# Designing a minibinder for 8-oxo-dGTP diphosphatase

The target is 8-oxo-dGTP diphosphatase from Gammaproteobacteria.

Target sequence: MPITAPEIAVAAGVIAGPGDQVLLTRRLQSAHQGGKWEFPGGKIEADEAPAAALRRELNEELGINVVTARSLIEVAHDYGDKRVRLYVFVVDAFTGQPGGLEGQAMQWFDAADLTSLEFPDANRPIVAAYLSSLDSAPSI

Starting binder sequence: QDRRKNEEEFLKELRELMEKARKSGRKLFYRMLYGLIRTGRYNEGIKILKEYVKYVPDARPLFEEFVEILKKYR

Predicted structure:
């Protein structure tokens, strides 16, 4: 019998740095299995706007305070046993020094190197949307 | 013998593709292809580039050529 899984709302951030760099995180406890890089963020709580969830999660996980962010893409993904909807923002400005406050690894990557990283399936559209937003349209 | 000749033909086709990508003026796209060739992580990179060309459709012909080269020599 097919069962419709409840949809989990998640906010995630593409944290932009100088030269189109992106800050990614990776959970160290899964590193022995070749843990994947991911965009930081977390579940949106009841009655919480996605942008508010983004600010709260990035403060909790990285110790930063978002100053400006813009909506990038909304991604729905079905894992079979659960469905996730990601509300993804580009964080253009923040205060504070990013730190892995939950024990995760952090690294800045050049945008061009993102295609060489392994991402969860749900994150591929995010990477593509961000990369396309950076590639200035060539004249003809 | 045949492997070496096959490798030389592969590299020749890649060089021709990269020159087309350079002339396209899409600097980030060129850098992404170069990064994939340097690292050899084609499977993950192709998945990302397939999504990318949905937003940047004029890169699609070069992306498709890249995929065909990889298929031809694998």
């Amino acid at each position: 019998m097919p069962i419709t899984a409840p949809e989990i709302a998640v906010a995630a951030g593409v944290i932009a740095g100088p030269g189109d760099q992106v800050l990614l995180t990776r959970r160290l406890q899964s590193a022995h299995q070749g843990g994947k890089w991911e965009f930081p963020g977390g579940k949106i709580e009841a009655d919480e706007a996605p942008a508010a969830a983004l600010r709260r999660e990035l403060n909790e996980e990285l110790g930063i305070n978002v100053v400006t962010a813009r909506s990038l893409i909304e991604v729905a993904h079905d894992y079979g046993d659960k469905r996730v909807r990601l509300y993804v923002f580009v964080v253009d400005a923040f205060t504070g020094q990013p730190g892995g406050l939950e024990g995760q690894a952090m690294q800045w990557f050049d945008a061009a190197d993102l295609t060489s990283l392994e991402f969860p399936d749900a994150n591929r559209p995010i990477v593509a949307a961000y990369l396309s937003s950076l590639d200035s349209a060539p004249s003809i | 013998q045949d492997r070496r000749k096959n490798e030389e033909e592969f590299l020749k086709e890649l060089r021709e593709l990269m020159e087309k990508a350079r002339k396209s003026g899409r600097k980030l796209f060129y850098r992404m292809l170069y990064g994939l060739i340097r690292t050899g992580r084609y499977n993950e990179g192709i998945k990302i580039l397939k999504e990318y060309v949905k937003y940047v459709p004029d890169a699609r012909p070069l992306f498709e050529e890249f995929v065909e080269i990889l298929k031809k020599y694998r």

All structures and effects on binding described here are computed, and none has been tested experimentally.

## The binder's second and third helices

In the first trial, Lys27→Gln is predicted to impair binding relative to the starting design. The change removes a positive charge from the binder's helix 2, but neither version settles into a reliable position on the target, so there are no contacts to explain the difference. The starting sequence remains the working design.

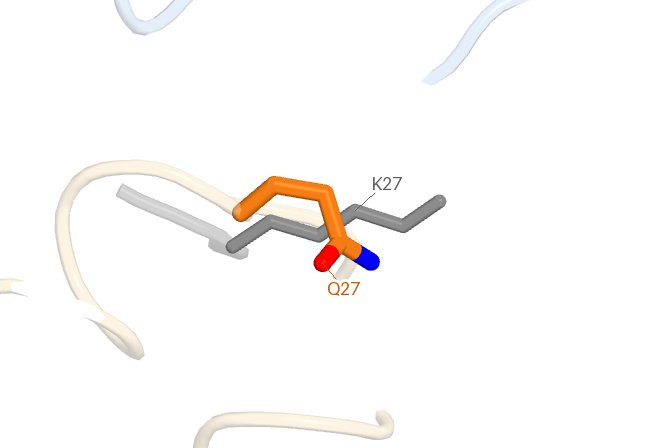
Lys27→Gln, with no target residue near enough to draw; in close-ups the old side chain is gray, the new one orange and target residues blue. Dashes in these pictures mark polar contacts in a single prediction; the description keeps to bonds found in a majority of the models.

With Leu28→Ile + Tyr55→Phe in place, the binder is expected to bind better, and both changes are kept. It now docks in a defined way. Ile28, on helix 2, rests against target Leu131, Leu134 and Asp135, and its backbone hydrogen-bonds to Asp135. Phe55, on helix 3, covers target Ile73, Ala128, Ala129 and Ser132. That largely nonpolar patch plausibly suits a ring without a hydroxyl, although the gain belongs to the pair.

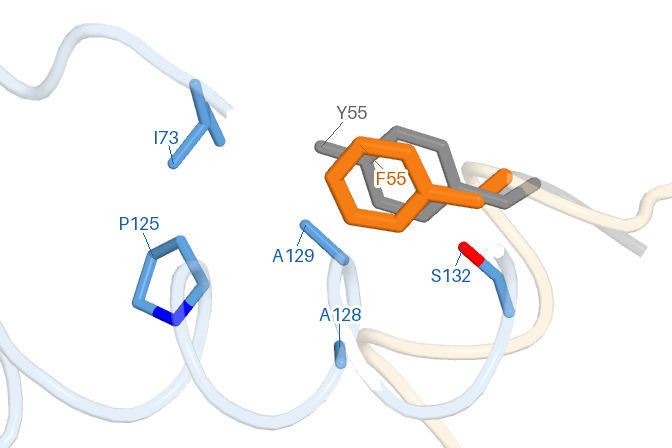
Tyr55→Phe beside target Ile73, Pro125, Ala128, Ala129 and Ser132.

Against this working design, Lys47→Val lowers predicted affinity and is dropped. Lys47, on helix 3, lies along target Arg124, so removing its like charge might look helpful, yet the valine variant has no dependable binding mode. Lysine's long aliphatic stem may provide useful packing, and β-branched valine is also less comfortable in a helix.

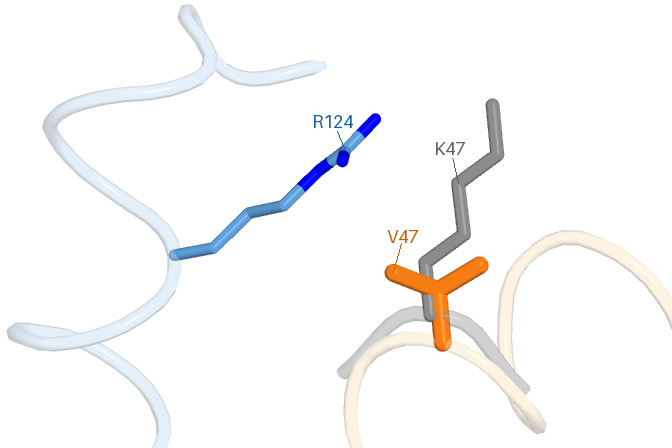
Lys47→Val beside target Arg124.

Swapped into the working design, Ile46→Glu + Phe55→Tyr weakens modeled binding, and neither change is kept. Ile46, on helix 3, has no consistent contact with the target, while Phe55 covers the patch around target Ile73 and Ala128. With both replaced, the docking becomes uncertain. Glutamate could disturb the binder's own packing, or the restored hydroxyl could suit the patch poorly; this trial cannot separate the two.

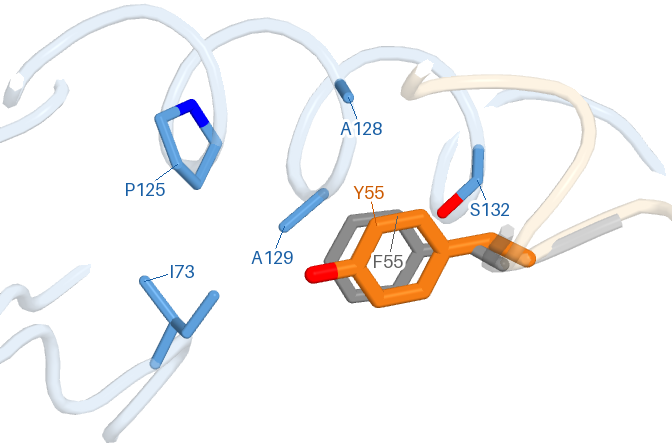
Phe55→Tyr beside target Ile73, Pro125, Ala128, Ala129 and Ser132.

## Around target Leu131 and Asp135

With Ile28→Thr, the binder is predicted to bind much better, and the change joins the working design. Threonine keeps isoleucine's branched shape and its packing on target Leu131, and brings a hydroxyl that hydrogen-bonds to target Asp135. It gives up packing on Leu134 and Asp135, and binder Lys27 loses its backbone hydrogen bond to Asp135. A small, partly polar side chain seems better matched to this boundary between a hydrocarbon surface and a carboxylate.

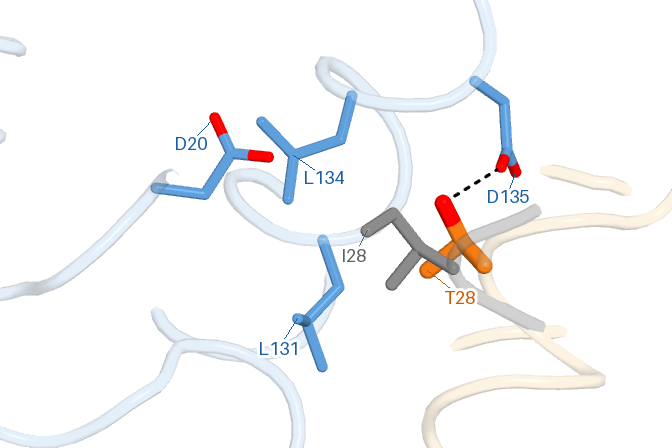
Ile28→Thr beside target Asp20, Leu131, Leu134 and Asp135.

Tyr52→His sharply lowers computed affinity, so tyrosine stays. From helix 3, Tyr52 lays its ring on target Leu131 and Ser132 and hydrogen-bonds to Asp135. With histidine, the binder finds no convincing placement. The smaller, more polar ring probably cannot both cover the leucine and reach the aspartate.

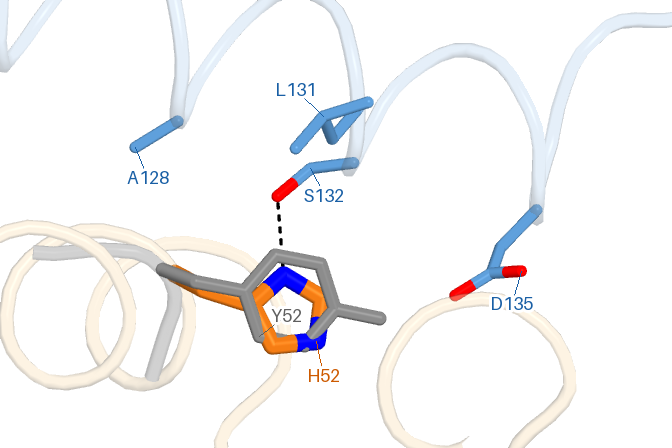
Tyr52→His beside target Ala128, Leu131, Ser132 and Asp135.

## Around target Thr115 and Ser116

Glu44→Asp greatly impairs predicted binding and is set aside. Glu44, on helix 3, rests on target Ser116, whereas aspartate only grazes Thr115. The charge is the same, so the likely cause is the loss of one methylene's reach, perhaps compounded by aspartate's weaker preference for helices.

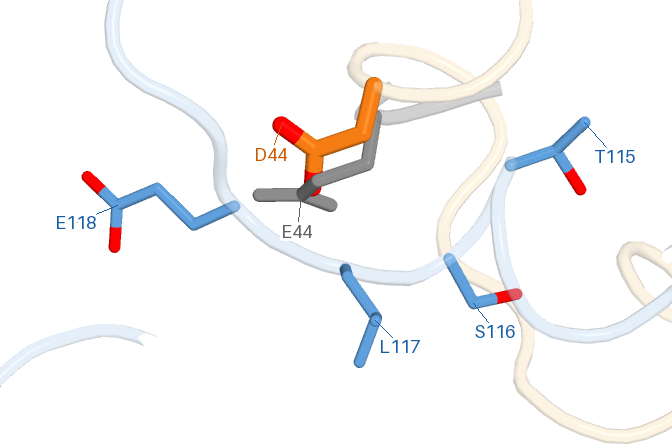
Glu44→Asp beside target Thr115, Ser116, Leu117 and Glu118.

With Leu36→Pro, the binder is expected to bind far worse, and leucine is retained. Leu36 sits in helix 2 against target Thr115, while the proline variant cannot be placed reliably. Proline lacks the amide hydrogen a helix needs, so it probably distorts the binding surface as well as removing leucine's contact.

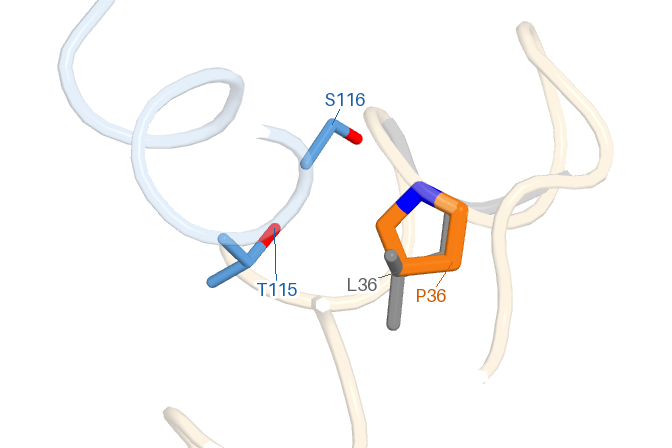
Leu36→Pro near target Thr115 and Ser116, with the variant laid onto the earlier design's pose.

Gly35→Ser raises predicted affinity over the working design and is carried forward. Gly35, on helix 2, only brushes target Asp113 and Ser116. Serine hydrogen-bonds to both and packs against Asp113, apparently filling a small polar gap. The gain comes even though binder Glu44 now lies near the like charge of target Glu118.

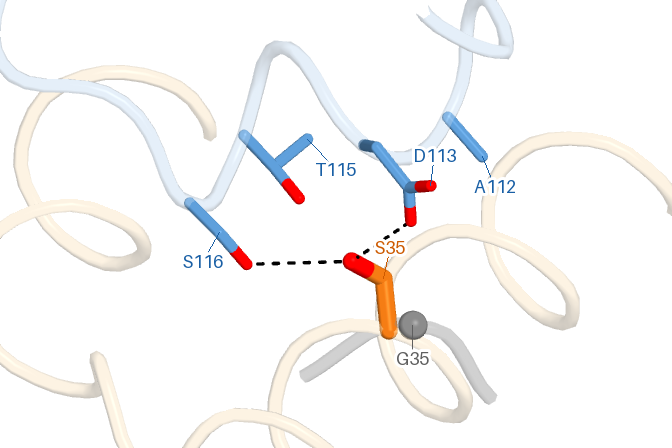
Gly35→Ser beside target Ala112, Asp113, Thr115 and Ser116.

## The helix 3 face and its neighbors

Introduced together, Arg31→His + Phe55→Trp severely impair modeled binding, and both are discarded. Arg31, on helix 2, forms a salt bridge with target Asp20 and rests on Ala112; histidine loses the bridge and scarcely reaches Ala112. Trp55 touches the same target residues as phenylalanine, but the binder shifts. Its Glu44 leaves target Leu117, and its Gly45 loses a backbone-to-backbone hydrogen bond with target Thr115. The missing bridge, the bulkier ring or both could be responsible.

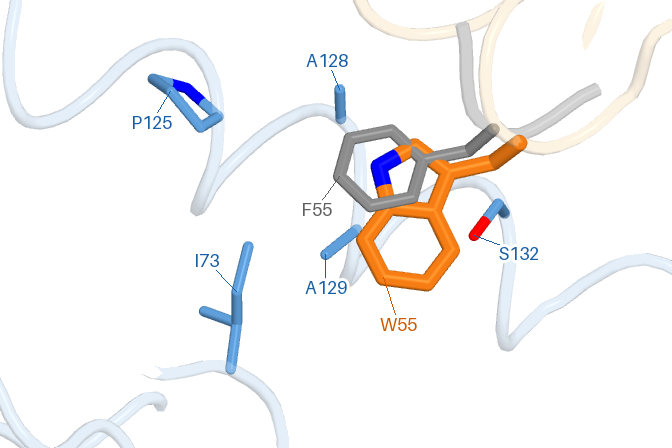
Phe55→Trp beside target Ile73, Pro125, Ala128, Ala129 and Ser132.

With Ile48→Leu, the binder is predicted to bind less well, so isoleucine stays. Ile48, on helix 3, nestles among target Thr115, Arg124 and Val127. Leucine keeps these contacts and adds Ala128, and binder Glu44 even gains a salt bridge to Arg124. However, Glu44 comes off Leu117 and the Gly45 backbone bond to Thr115 disappears. Moving the branch point seems to alter how the helix sits, at a cost the new contacts do not repay.

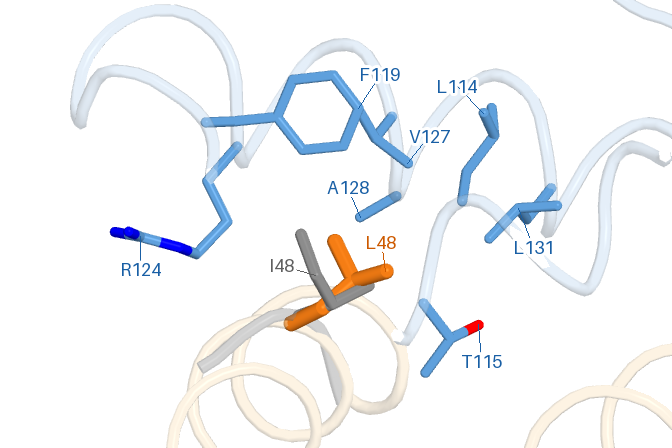
Ile48→Leu among target Leu114, Thr115, Phe119, Arg124, Val127, Ala128 and Leu131.

At the same position, Ile48→Arg lowers computed affinity steeply and is rejected. The packing on target Thr115, Arg124 and Val127 gives way to an unresolved binding mode. Arginine would bring a long, charged chain into a mostly nonpolar site beside another arginine. Together with the leucine result, this suggests that both shape and hydrophobicity matter here.

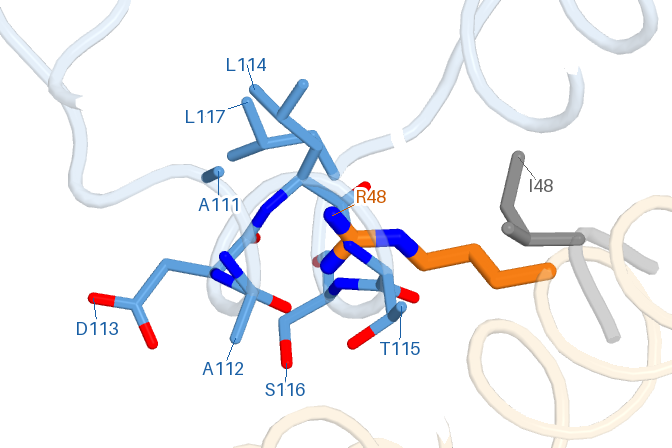
Ile48→Arg near target residues Ala111 through Leu117, with the variant laid onto the earlier design's pose.

Gly45→Gln strongly weakens predicted binding, and glycine is kept. Gly45, on helix 3, comes close enough to target Thr115 for their backbones to hydrogen-bond, while the glutamine variant has no well-defined docking. There is probably no room for such a side chain where the two chains approach so closely.

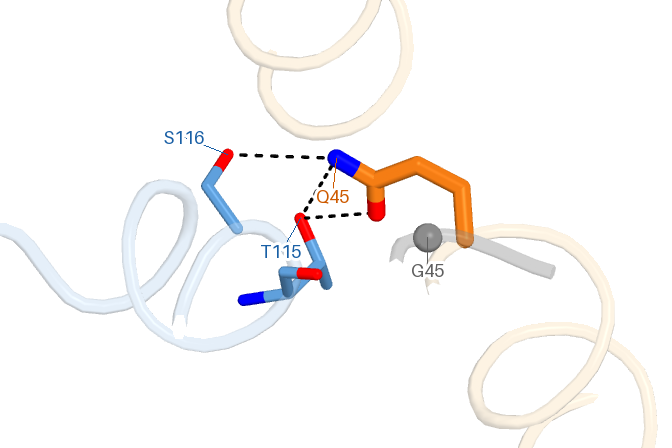
Gly45→Gln beside target Thr115 and Ser116.

With Tyr52→Phe, the binder is expected to bind much worse, and tyrosine again stays. The ring still lies on target Leu131 and Ser132, but the hydrogen bond to Asp135 goes with the hydroxyl. Farther away, binder Ser35 stops packing on Asp113, Glu44 leaves Leu117, and Gly45 loses its backbone bond to Thr115. Given the histidine result too, a hydroxyl held at tyrosine's reach appears to help seat the whole binder.

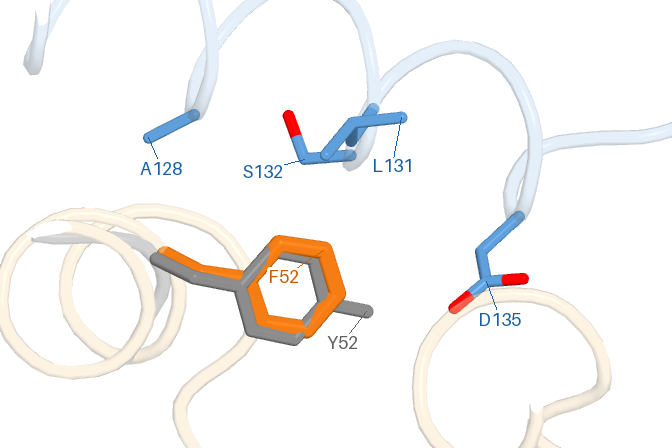
Tyr52→Phe beside target Ala128, Leu131, Ser132 and Asp135.

## Near target Asp113, Thr115 and Arg124

Arg38→His greatly reduces predicted affinity and is not adopted. Arg38, on helix 2, forms a salt bridge with target Asp113. Histidine makes no lasting target contact, and binder Glu44 also slips off target Leu117. Shorter and mostly neutral, histidine presumably has neither the reach nor the charge this position needs.

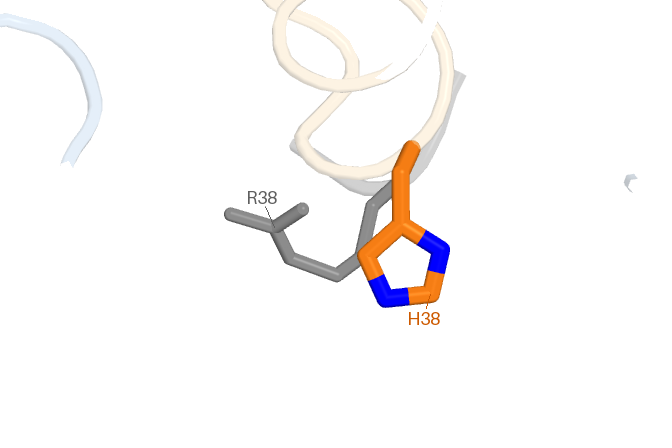
Arg38→His, with the old binder laid onto the new pose and no target residue near enough to draw.

Swapped into the working design, Leu36→Glu impairs modeled binding, so leucine remains. Leu36 now packs against both target Thr115 and Ser116, and glutamate trades that packing for a hydrogen bond to Thr115. The bond probably does not repay the cost of partly burying a charge. Since proline was also unfavorable, the position seems to want a nonpolar side chain that sits well in a helix.

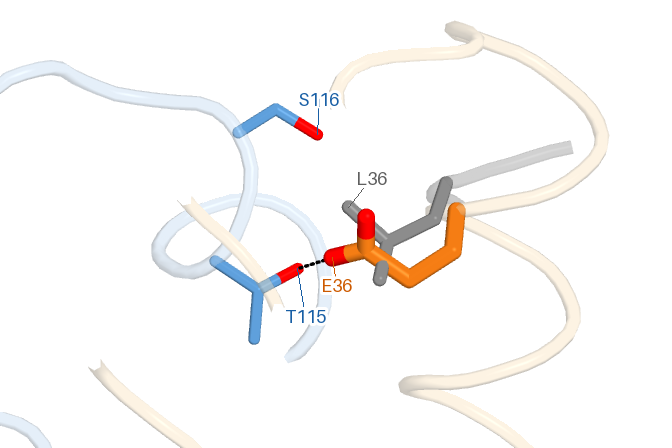
Leu36→Glu beside target Thr115 and Ser116.

With Glu51→Arg, the binder is predicted to bind far worse, and the change is dropped. Glu51, on helix 3, lies against target Arg124, though without a salt bridge. Reversing its charge leaves the binder without a reliable placement. Repulsion is a reasonable explanation, because the new arginine would crowd both target Arg124 and the binder's own Lys47.

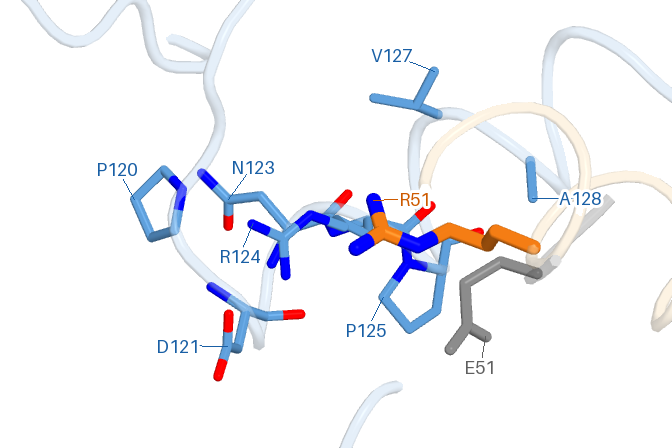
Glu51→Arg near target Pro120, Asp121, Arg124 and Val127, with the variant laid onto the earlier design's pose.

## What this target wants from a binder

The best design carries Leu28→Thr + Gly35→Ser + Tyr55→Phe. It has a confidently modeled interface and is predicted to bind far better than the starting design.

Final binder sequence: QDRRKNEEEFLKELRELMEKARKSGRKTFYRMLYSLIRTGRYNEGIKILKEYVKFVPDARPLFEEFVEILKKYR

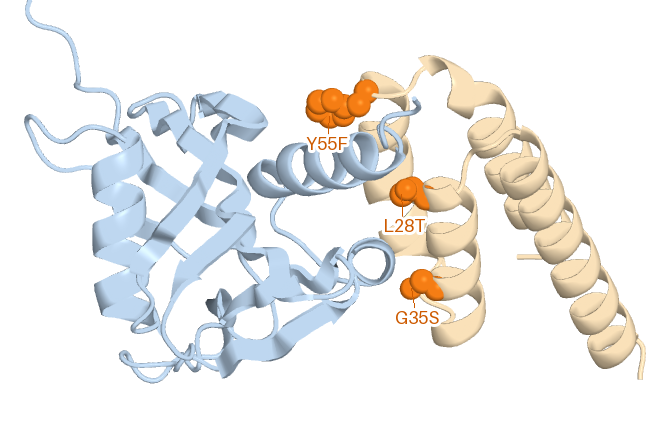
The final complex, with the target pale blue, the binder pale orange and the side chains that differ from the start shown as orange spheres.

The predictions favor two binder helices laid across the target's helical stretches from Ala112 to Ser116 and from Arg124 to Asp135. Hydroxyls are well placed opposite the aspartates: binder Thr28 and Tyr52 bond to target Asp135 while covering Leu131, and binder Ser35 bonds to target Asp113 and Ser116. Long, positive side chains supply salt bridges, Arg38 to target Asp113 and Arg31 to target Asp20, although Arg31 was never changed alone.

For packing, the models prefer β-branched Ile48 against target Thr115, Arg124 and Val127, and Leu36 over target Thr115 and Ser116. Phe55 covers the patch around target Ile73 and Ala128, but its alternatives were only tried alongside other changes. Glycine at binder position 45 lets the backbones meet. Along the rim, the binder does best with the reach of Glu44, and with Lys47 and Glu51 lying against target Arg124.

The predictions argue against proline within helix 2, bulk at binder position 45, charge at 36 or 48, a positive residue at 51, and shorter side chains at 38, 44 or 47. Even conservative swaps deserve caution: removing the Tyr52 hydroxyl or moving the Ile48 branch preserves the local packing, yet loosens contacts elsewhere and weakens predicted binding.